The binder covers a patch of β-strands on the S-protein homolog 5-like protein of Prosopis cineraria, where aromatic and aliphatic side chains lie among several lysines and an aspartate. It also reaches neighbouring loops and a largely hydrophobic stretch near the target's C-terminus. All structures and outcomes described here are computed predictions, not laboratory measurements.

Target sequence: MEPLILLLLAWATLIVERHEALFLFPGVPPKTIVQIINNITDPPQDLTLHCKSKDDDLGEHTISVGGKYEFIFRPNVLKPVTLFFCNFRWPSDTSFHYFDIYIQKRDEDSCLDKDVTLCYWKIWKGGACKYDKDLKTYTNCYPWNPAPAIVASSVINTSFI

The starting design is a three-helix minibinder of 63 residues: MKKRKFGNLEEDDPFFRYGLVRAAEAYLRGDEDAVEELLQGDPDEEDEELIIEAAEEILEAEQ

In silico complex, binder last:
């Protein structure tokens, strides 16, 4: 049997027996990095943010103006349902400002697509601006999601209102 | 106090009302994909009951 055939069979066997090892190759489903920059500049203020998904609680983080917070995950490969949602506040406005920092259907094709997917955001008082990979600037802007206005009903009457 | 959940959001979580209201609004416009997106998958029976009840409260308040 030729040495080349033995090498190919060994490679194929390794790949099959090490299914989880395939996810370590650069070409397997890429990781996504979300970067959030504090751009609250008038006046400069610390930004406190807290992000969650169904599976993850990333905790509360306070970053100085110009500072950044990053997190990494692998989006769902079977259905485009991965969601990370955040609240934001700063000293001059301590109310919760809500934004979905990653919505797979919105974001998976619009972030920078390199060895990993890179989703860059700048936060300002009116909302969040995403880095536009074609214009190479933070010009894709979204307002804050509306704060919850109503649902002080019997459904949640055992909750603090 | 009795703890209730919506997905992985406990009732004292600042995201509990946010997540539930958004899911109820999606339900009212018939956007099942948006509901799944908010819960990262299919809602369970208890999640659906909360969504429907919140949706009814929203409709009642608009009348």
């Amino acid at each position: 049997m030729e040495p080349l055939i033995l090498l190919l069979l060994a490679w194929a066997t390794l790949i099959v027996e090490r299914h989880e090892a395939l996810f370590l190759f650069p070409g397997v489903p890429p990781k996504t990095i979300v970067q959030i920059i504090n751009n609250i500049t008038d006046p400069p203020q610390d930004l406190t943010l807290h992000c969650k998904s169904k599976d993850d609680d990333l905790g509360e983080h306070t970053i100085s103006v110009g500072g950044k917070y990053e997190f990494i995950f692998r989006p769902n490969v079977l259905k485009p349902v991965t969601l990370f949602f955040c609240n934001f506040r700063w000293p001059s406005d301590t109310s919760f400002h809500y934004f979905d920092i990653y919505i797979q259907k919105r974001d998976e094709d619009s972030c920078l697509d390199k060895d990993v997917t890179l989703c860059y955001w700048k936060i300002w008082k009116g909302g969040a601006c995403k880095y536009d990979k074609d214009l190479k600037t933070y010009t894709n802007c979204y307002p804050w999601n509306p704060a919850p206005a109503i649902v002080a009903s019997s459904v949640i009457n055992t909750s603090f209102i | 106090m009795k703890k209730r959940k919506f997905g992985n959001l406990e009732e004292d979580d600042p995201f509990f009302r946010y997540g539930l209201v958004r899911a109820a609004e999606a339900y009212l416009r018939g956007d099942e994909d948006a509901v799944e997106e908010l819960l990262q998958g299919d809602p369970d029976e208890e999640d659906e009951e909360l969504i429907i009840e919140a949706a009814e409260e929203i409709l009642e308040a608009e009348q």

Each trial makes one or more replacements in the best design so far, and these are carried forward only if predicted binding improves.

## Trial 1: Arg17, Arg22 and Leu50

R17M+R22I+L50M alters three binder residues. Arg17 rests against target Pro148 and Ile156, Arg22 forms a salt bridge with target Asp100, and Leu50 grazes target Val155. The binding prediction is essentially no change, so the starting design stays.

Met17 keeps both contacts and adds target Ala152, Ile22 gives up the salt bridge, and Met50 has no steady partner. Gains and losses may cancel, or each may be small.

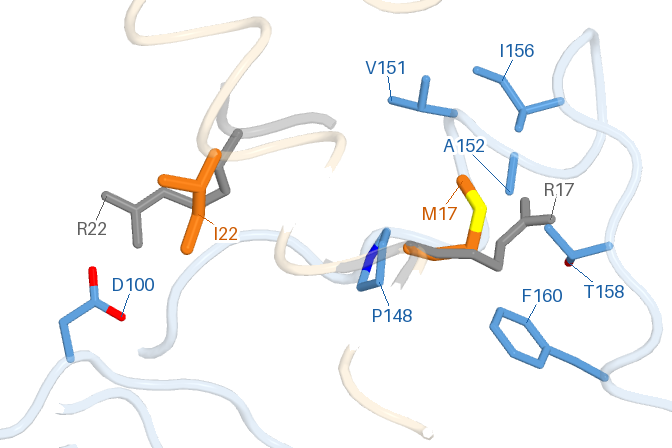
R17M and R22I near target Asp100, Pro148 and Ile156, with old side chains gray, new ones orange and target residues blue. Dashes in these pictures mark polar contacts in a single prediction; the text counts only contacts that most of the models share.

## Trial 2: Asp33

D33N removes a charge from binder helix 2, where Asp33 only brushes target Lys105. With it in place, the target is predicted to be engaged about as well as before. Asn33 makes the same marginal contact, suggesting that the charge contributes little in this pose.

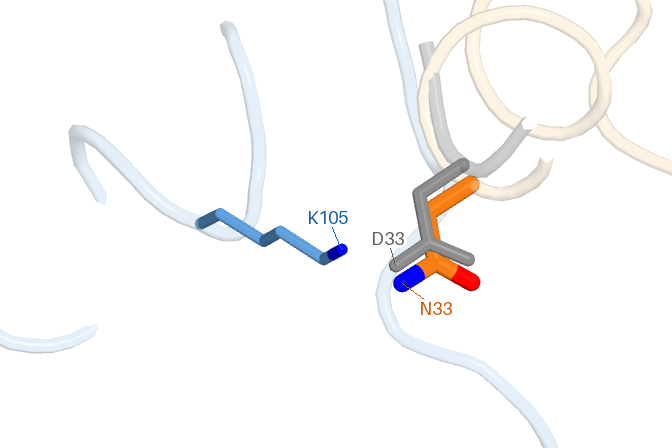
D33N beside target Lys105.

## Trial 3: Tyr18

Y18L replaces a tyrosine in binder helix 1 that lies against target Tyr98 and Asn145 and hydrogen-bonds to Asp100 and Asn145. It is predicted to reduce affinity greatly. No reliable pose emerges, but leucine has neither the ring nor the hydroxyl, so both packing and hydrogen bonding probably suffer.

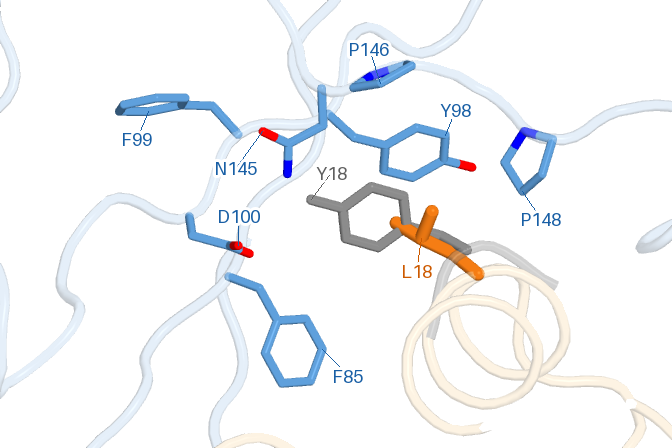
Y18L with target Tyr98, Asp100 and Asn145.

## Trial 4: Phe15

F15W enlarges a binder ring nestled among target His50, Lys52, Phe85, Cys86, Asn87 and Tyr98, all on strands. Following this replacement, the modelled complex shows impaired binding. The binder cannot be placed with confidence; the indole may be too bulky for this site.

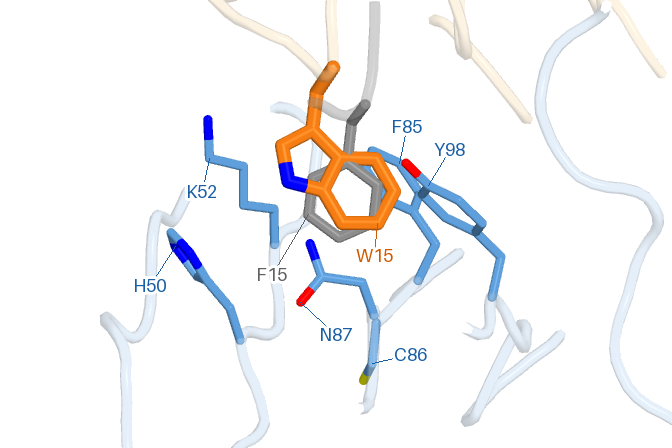
F15W among target His50, Lys52, Phe85 and Tyr98.

## Trial 5: Arg22, Glu37 and Leu39

R22K+E37I+L39I changes the binder's Arg22, paired with target Asp100; Glu37, lying against target Ile103; and Leu39, whose backbone hydrogen-bonds to target Lys54. The computed result is no real change in binding, and none is kept.

Lys22 preserves the salt bridge. Ile37 meets target Val81 and Leu83, while Ile39 loses steady contact, which may offset the new packing.

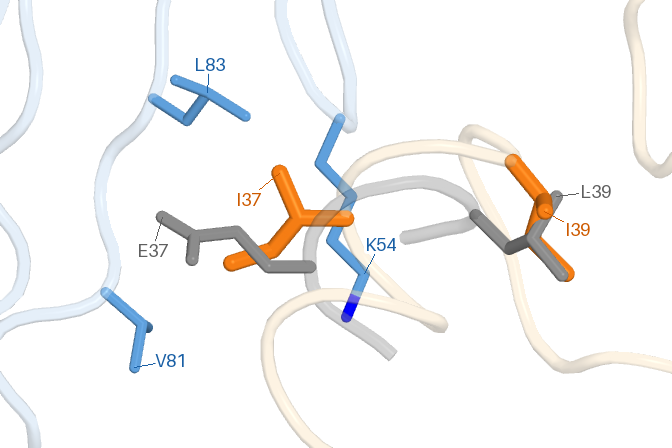
E37I and L39I near target Lys54, Val81 and Leu83, with the old binder overlaid on the new pose.

## Trial 6: Asn8

N8Q lengthens a binder loop residue that touches target Lys54 and hydrogen-bonds to the backbone of Ser53 and Lys54. With glutamine in place, the target is expected to be held about as well as by the starting design.

Gln8 has no lasting contact, but the pose shifts, bringing binder Asp33 against target Lys79 and binder Glu37 against target Lys54. These contacts may compensate.

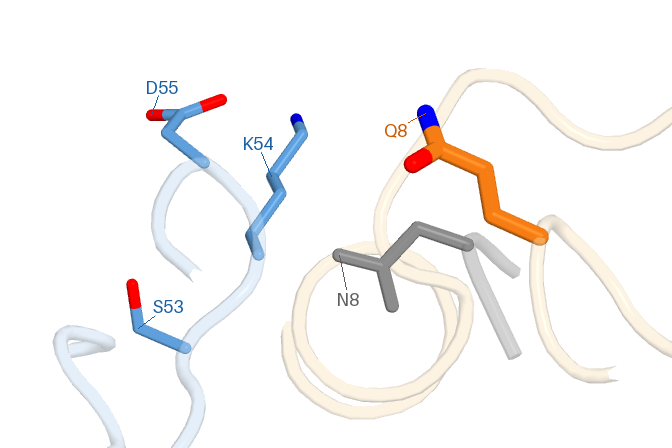
N8Q beside target Ser53, Lys54 and Asp55.

## Trial 7: Phe15

F15Y adds a hydroxyl to the binder ring seated among target His50, Phe85, Tyr98 and their neighbours. Compared with the starting design, it is predicted to lower affinity. The pose is uncertain, but the result, together with that for tryptophan, suggests a site with little room for extra bulk or polarity.

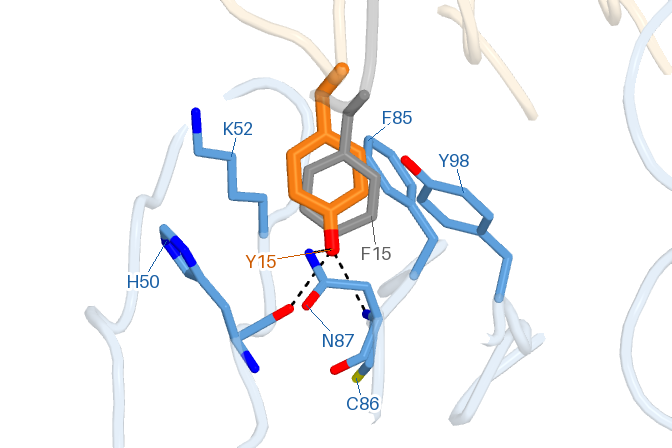
F15Y among target His50, Phe85, Asn87 and Tyr98.

## Trial 8: Glu57

E57R reverses a charge in binder helix 3, where Glu57 just reaches target Ser154. The resulting complex shows improved binding in the prediction, and E57R is carried forward.

Arg57 lies against target Val155, and binder Arg17 gains contact with target Ala152. No new salt bridge appears, so the benefit may come from packing by arginine's long side chain.

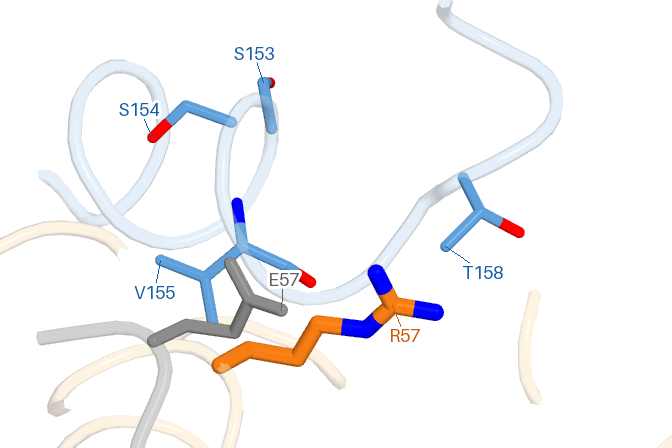
E57R near target Ser154 and Val155.

## Trial 9: Leu9, Glu36 and Ile52

L9F+E36D+I52R alters binder Leu9, which touches target Phe85; Glu36, which leans on target Lys79 and forms a salt bridge with it; and Ile52, which has no steady partner. Predicted binding is about level with the best design so far, and the set is dropped.

Phe9 reaches target Lys52, Ser53 and Phe85, Asp36 keeps the salt bridge, and Arg52 stays free. Elsewhere, binder Asn8 and Glu37 gain contacts, while binder Pro14 and Tyr18 lose hydrogen bonds and Arg17 loses packing, perhaps an even trade.

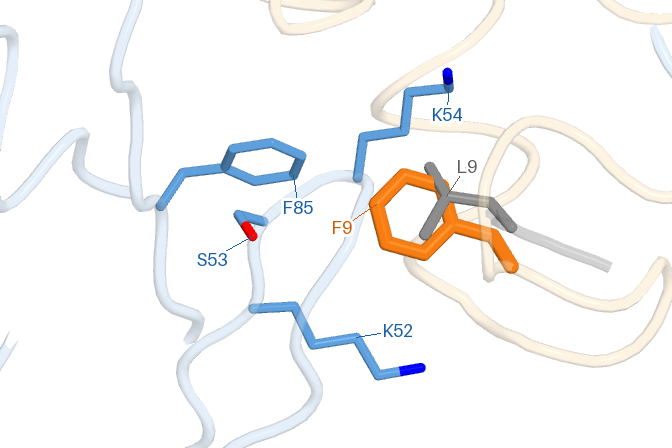
L9F near target Lys52, Ser53 and Phe85.

## Trial 10: Pro14, Arg17 and Ala54

P14W+R17L+A54M replaces binder Pro14, which sits on target Phe96 and hydrogen-bonds through its backbone to Tyr98; Arg17, which contacts target Pro148 and Ala152; and Ala54, which skims target Val155. With these in place, the target is predicted to be engaged far less well.

There is no dependable pose to inspect. Exchanging a rigid proline for bulky tryptophan could unseat the adjacent binder Phe15, but no single replacement can be blamed.

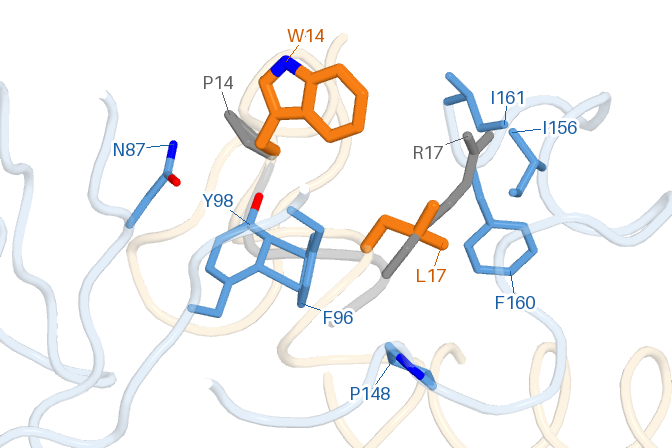
P14W and R17L with target Phe96, Tyr98 and Pro148.

## Trial 11: Leu9

L9F, now alone, enlarges the binder leucine that touches target Phe85. It is predicted to reduce affinity sharply, and no trustworthy pose is found. Since Phe9 is tolerated alongside E36D+I52R, its effect seems to depend on context, in a way the contacts do not explain.

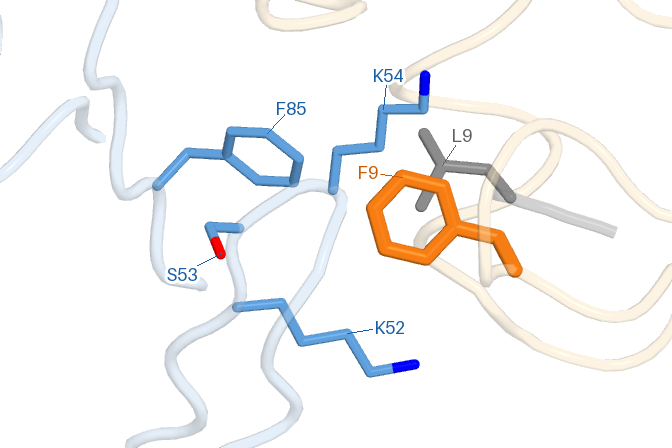
L9F with target Lys52, Lys54 and Phe85.

## Trial 12: Glu37, Gln40 and Ile52

E37A+Q40P+I52R changes three binder positions. Glu37 at this stage only skirts target Val81, Leu83 and nearby residues. Gln40 contacts target Ser53, Lys54, Val81 and Leu83 and hydrogen-bonds to the Leu83 backbone, while Ile52 has no regular contact. Following these replacements, the modelled complex shows greatly improved binding, and all three join E57R.

Ala37 settles against target Val81 and Leu83, Pro40 grazes target Lys54, and Arg52 remains unpartnered. Binder Asp33 now meets target Val81 and Lys105, and the backbone of binder Glu36 bonds to target Lys54, although binder Asn8 and Leu9 lose contacts. A small, uncharged residue 37 and a stiffer loop may seat helix 2 better, but their contributions are not separated.

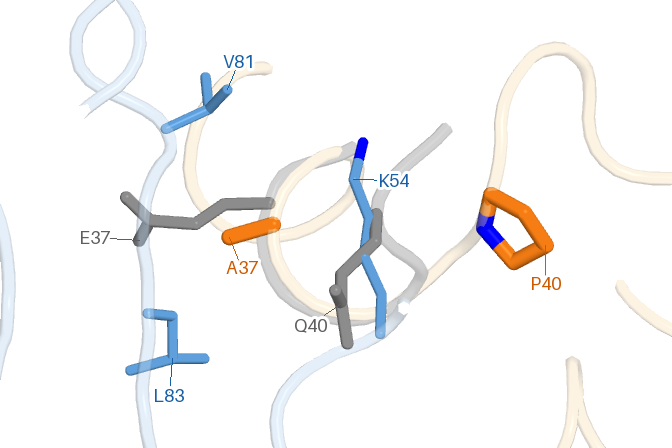
E37A and Q40P near target Lys54, Val81 and Leu83, with the old binder overlaid on the new pose.

## Trial 13: Tyr18

Y18N puts a short amide in place of the binder tyrosine that spans target Tyr98, Asp100 and Asn145. The binding prediction is a large loss.

Asn18 retains only the Tyr98 contact, and binder Asn8 and Leu38 also lose contacts. As with leucine, the side chain probably lacks the reach to both pack and hydrogen-bond here.

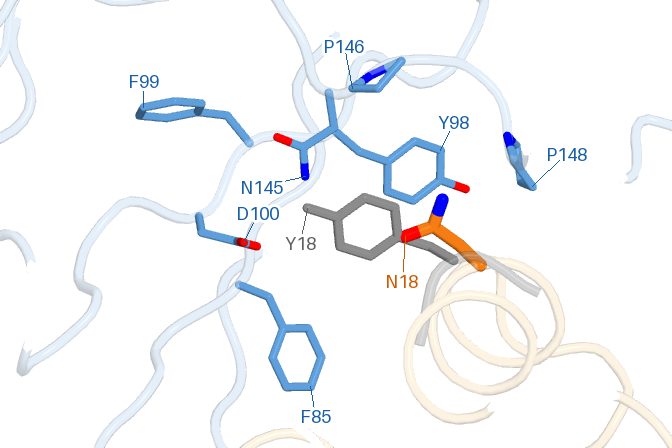
Y18N with target Tyr98, Asp100 and Asn145.

## Trial 14: Arg4, Asp13 and Leu39

R4D+D13F+L39F alters the binder's loops. Asp13 forms a salt bridge with target Lys52, while Arg4 and Leu39 lightly touch target Val155 and Lys54, respectively. With these replacements, predicted engagement is far weaker than for the best design so far.

The pose shifts: Phe13 lies against target Ile156, Asp4 has no steady contact, Phe39 remains marginal, and binder Arg17 leaves target Pro148 and Ala152. The lost salt bridge is one plausible cause.

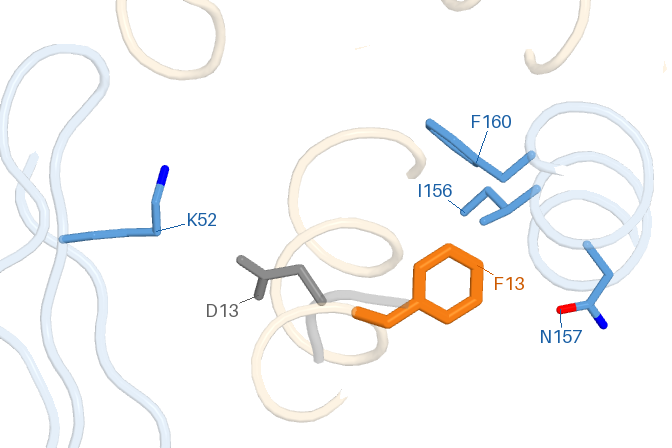
D13F with target Lys52, Ile156 and Phe160.

## Trial 15: Asn8

N8E replaces the binder amide that still hydrogen-bonds to the backbone of target Lys54. It is predicted to weaken affinity greatly.

Glu8 finds no stable partner, binder Asp13 loses its salt bridge to target Lys52, and binder Leu38 leaves target Phe85. Glutamine is tolerated in the starting design, so the added charge or the changed background may matter more than length.

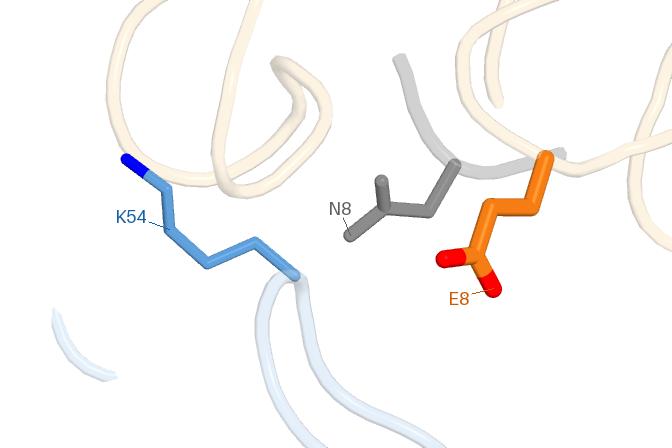
N8E beside target Lys54.

## Trial 16: Glu25

E25N neutralizes a residue in binder helix 1 that has no steady target contact. Following this replacement, computed binding improves, and E25N is carried forward.

Asn25 has no steady partner either, but binder Leu9 regains target Phe85 and binder Arg22 meets target Leu83. The effect is presumably indirect, perhaps through altered charge around Arg22.

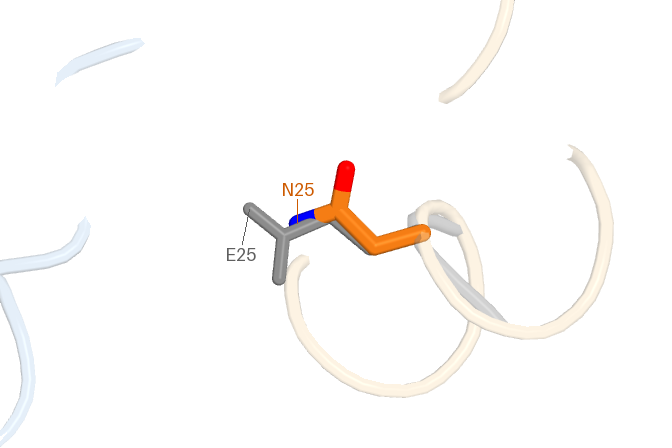
E25N, with no target residue close enough to be drawn.

## Trial 17: Asp13

D13Y replaces the binder aspartate paired with target Lys52. The predicted outcome is a large loss of binding.

Tyr13 only brushes target Ile156 and Asn157. The pose shifts, and binder Tyr18 loses its packing against target Asn145, as binder Asp31 does its salt bridge to target Lys105. Together with trial 14, this suggests that Asp13 helps fix the binder's position.

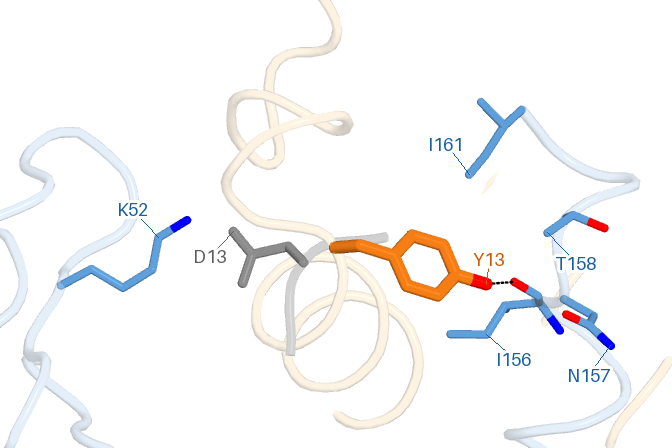
D13Y with target Lys52, Ile156 and Asn157.

## What the target wants from a binder

The best design overall carries E25N+E37A+Q40P+I52R+E57R. Its interface is modelled with confidence, and it is predicted to bind far better than the starting design.

Final sequence: MKKRKFGNLEEDDPFFRYGLVRAANAYLRGDEDAVEALLPGDPDEEDEELIREAAERILEAEQ

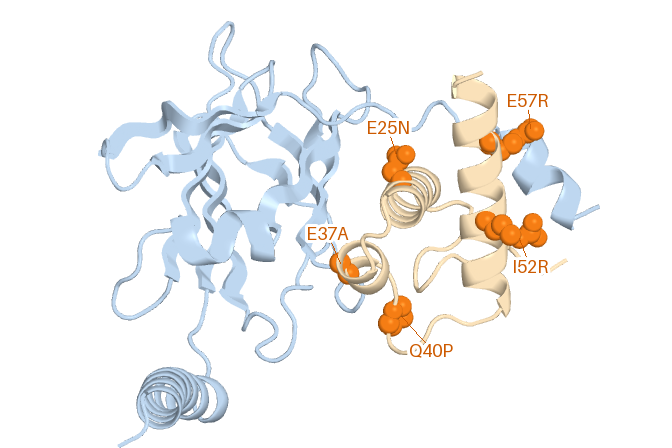
The final complex, with the target pale blue, the binder pale orange and side chains that differ from the start as orange spheres.

The predictions favor two aromatic anchors on binder helix 1: phenylalanine at 15, seated among target His50, Phe85 and Tyr98, and tyrosine at 18, bonding to target Asp100 and Asn145. In the preceding binder loop, they favor aspartate at 13 for target Lys52, with Asn8, Leu9 and Pro14 the safer choices around it.

Binder helix 2 does best with nonpolar Ala37 and Leu38 over target Val81, Leu83 and Phe85, in a design that also carries Pro40 and Arg52. Around this patch, binder Asp31, Asp33 and Glu36 pair with target Lys105 and Lys79, and binder Arg22 with target Asp100. Arginine at binder position 57, against target Val155, and asparagine at 25 each improve predicted binding.

The predictions argue against enlarging binder Phe15, shortening Tyr18, placing glutamate at position 8, or trading the Asp13 salt bridge for an aromatic ring.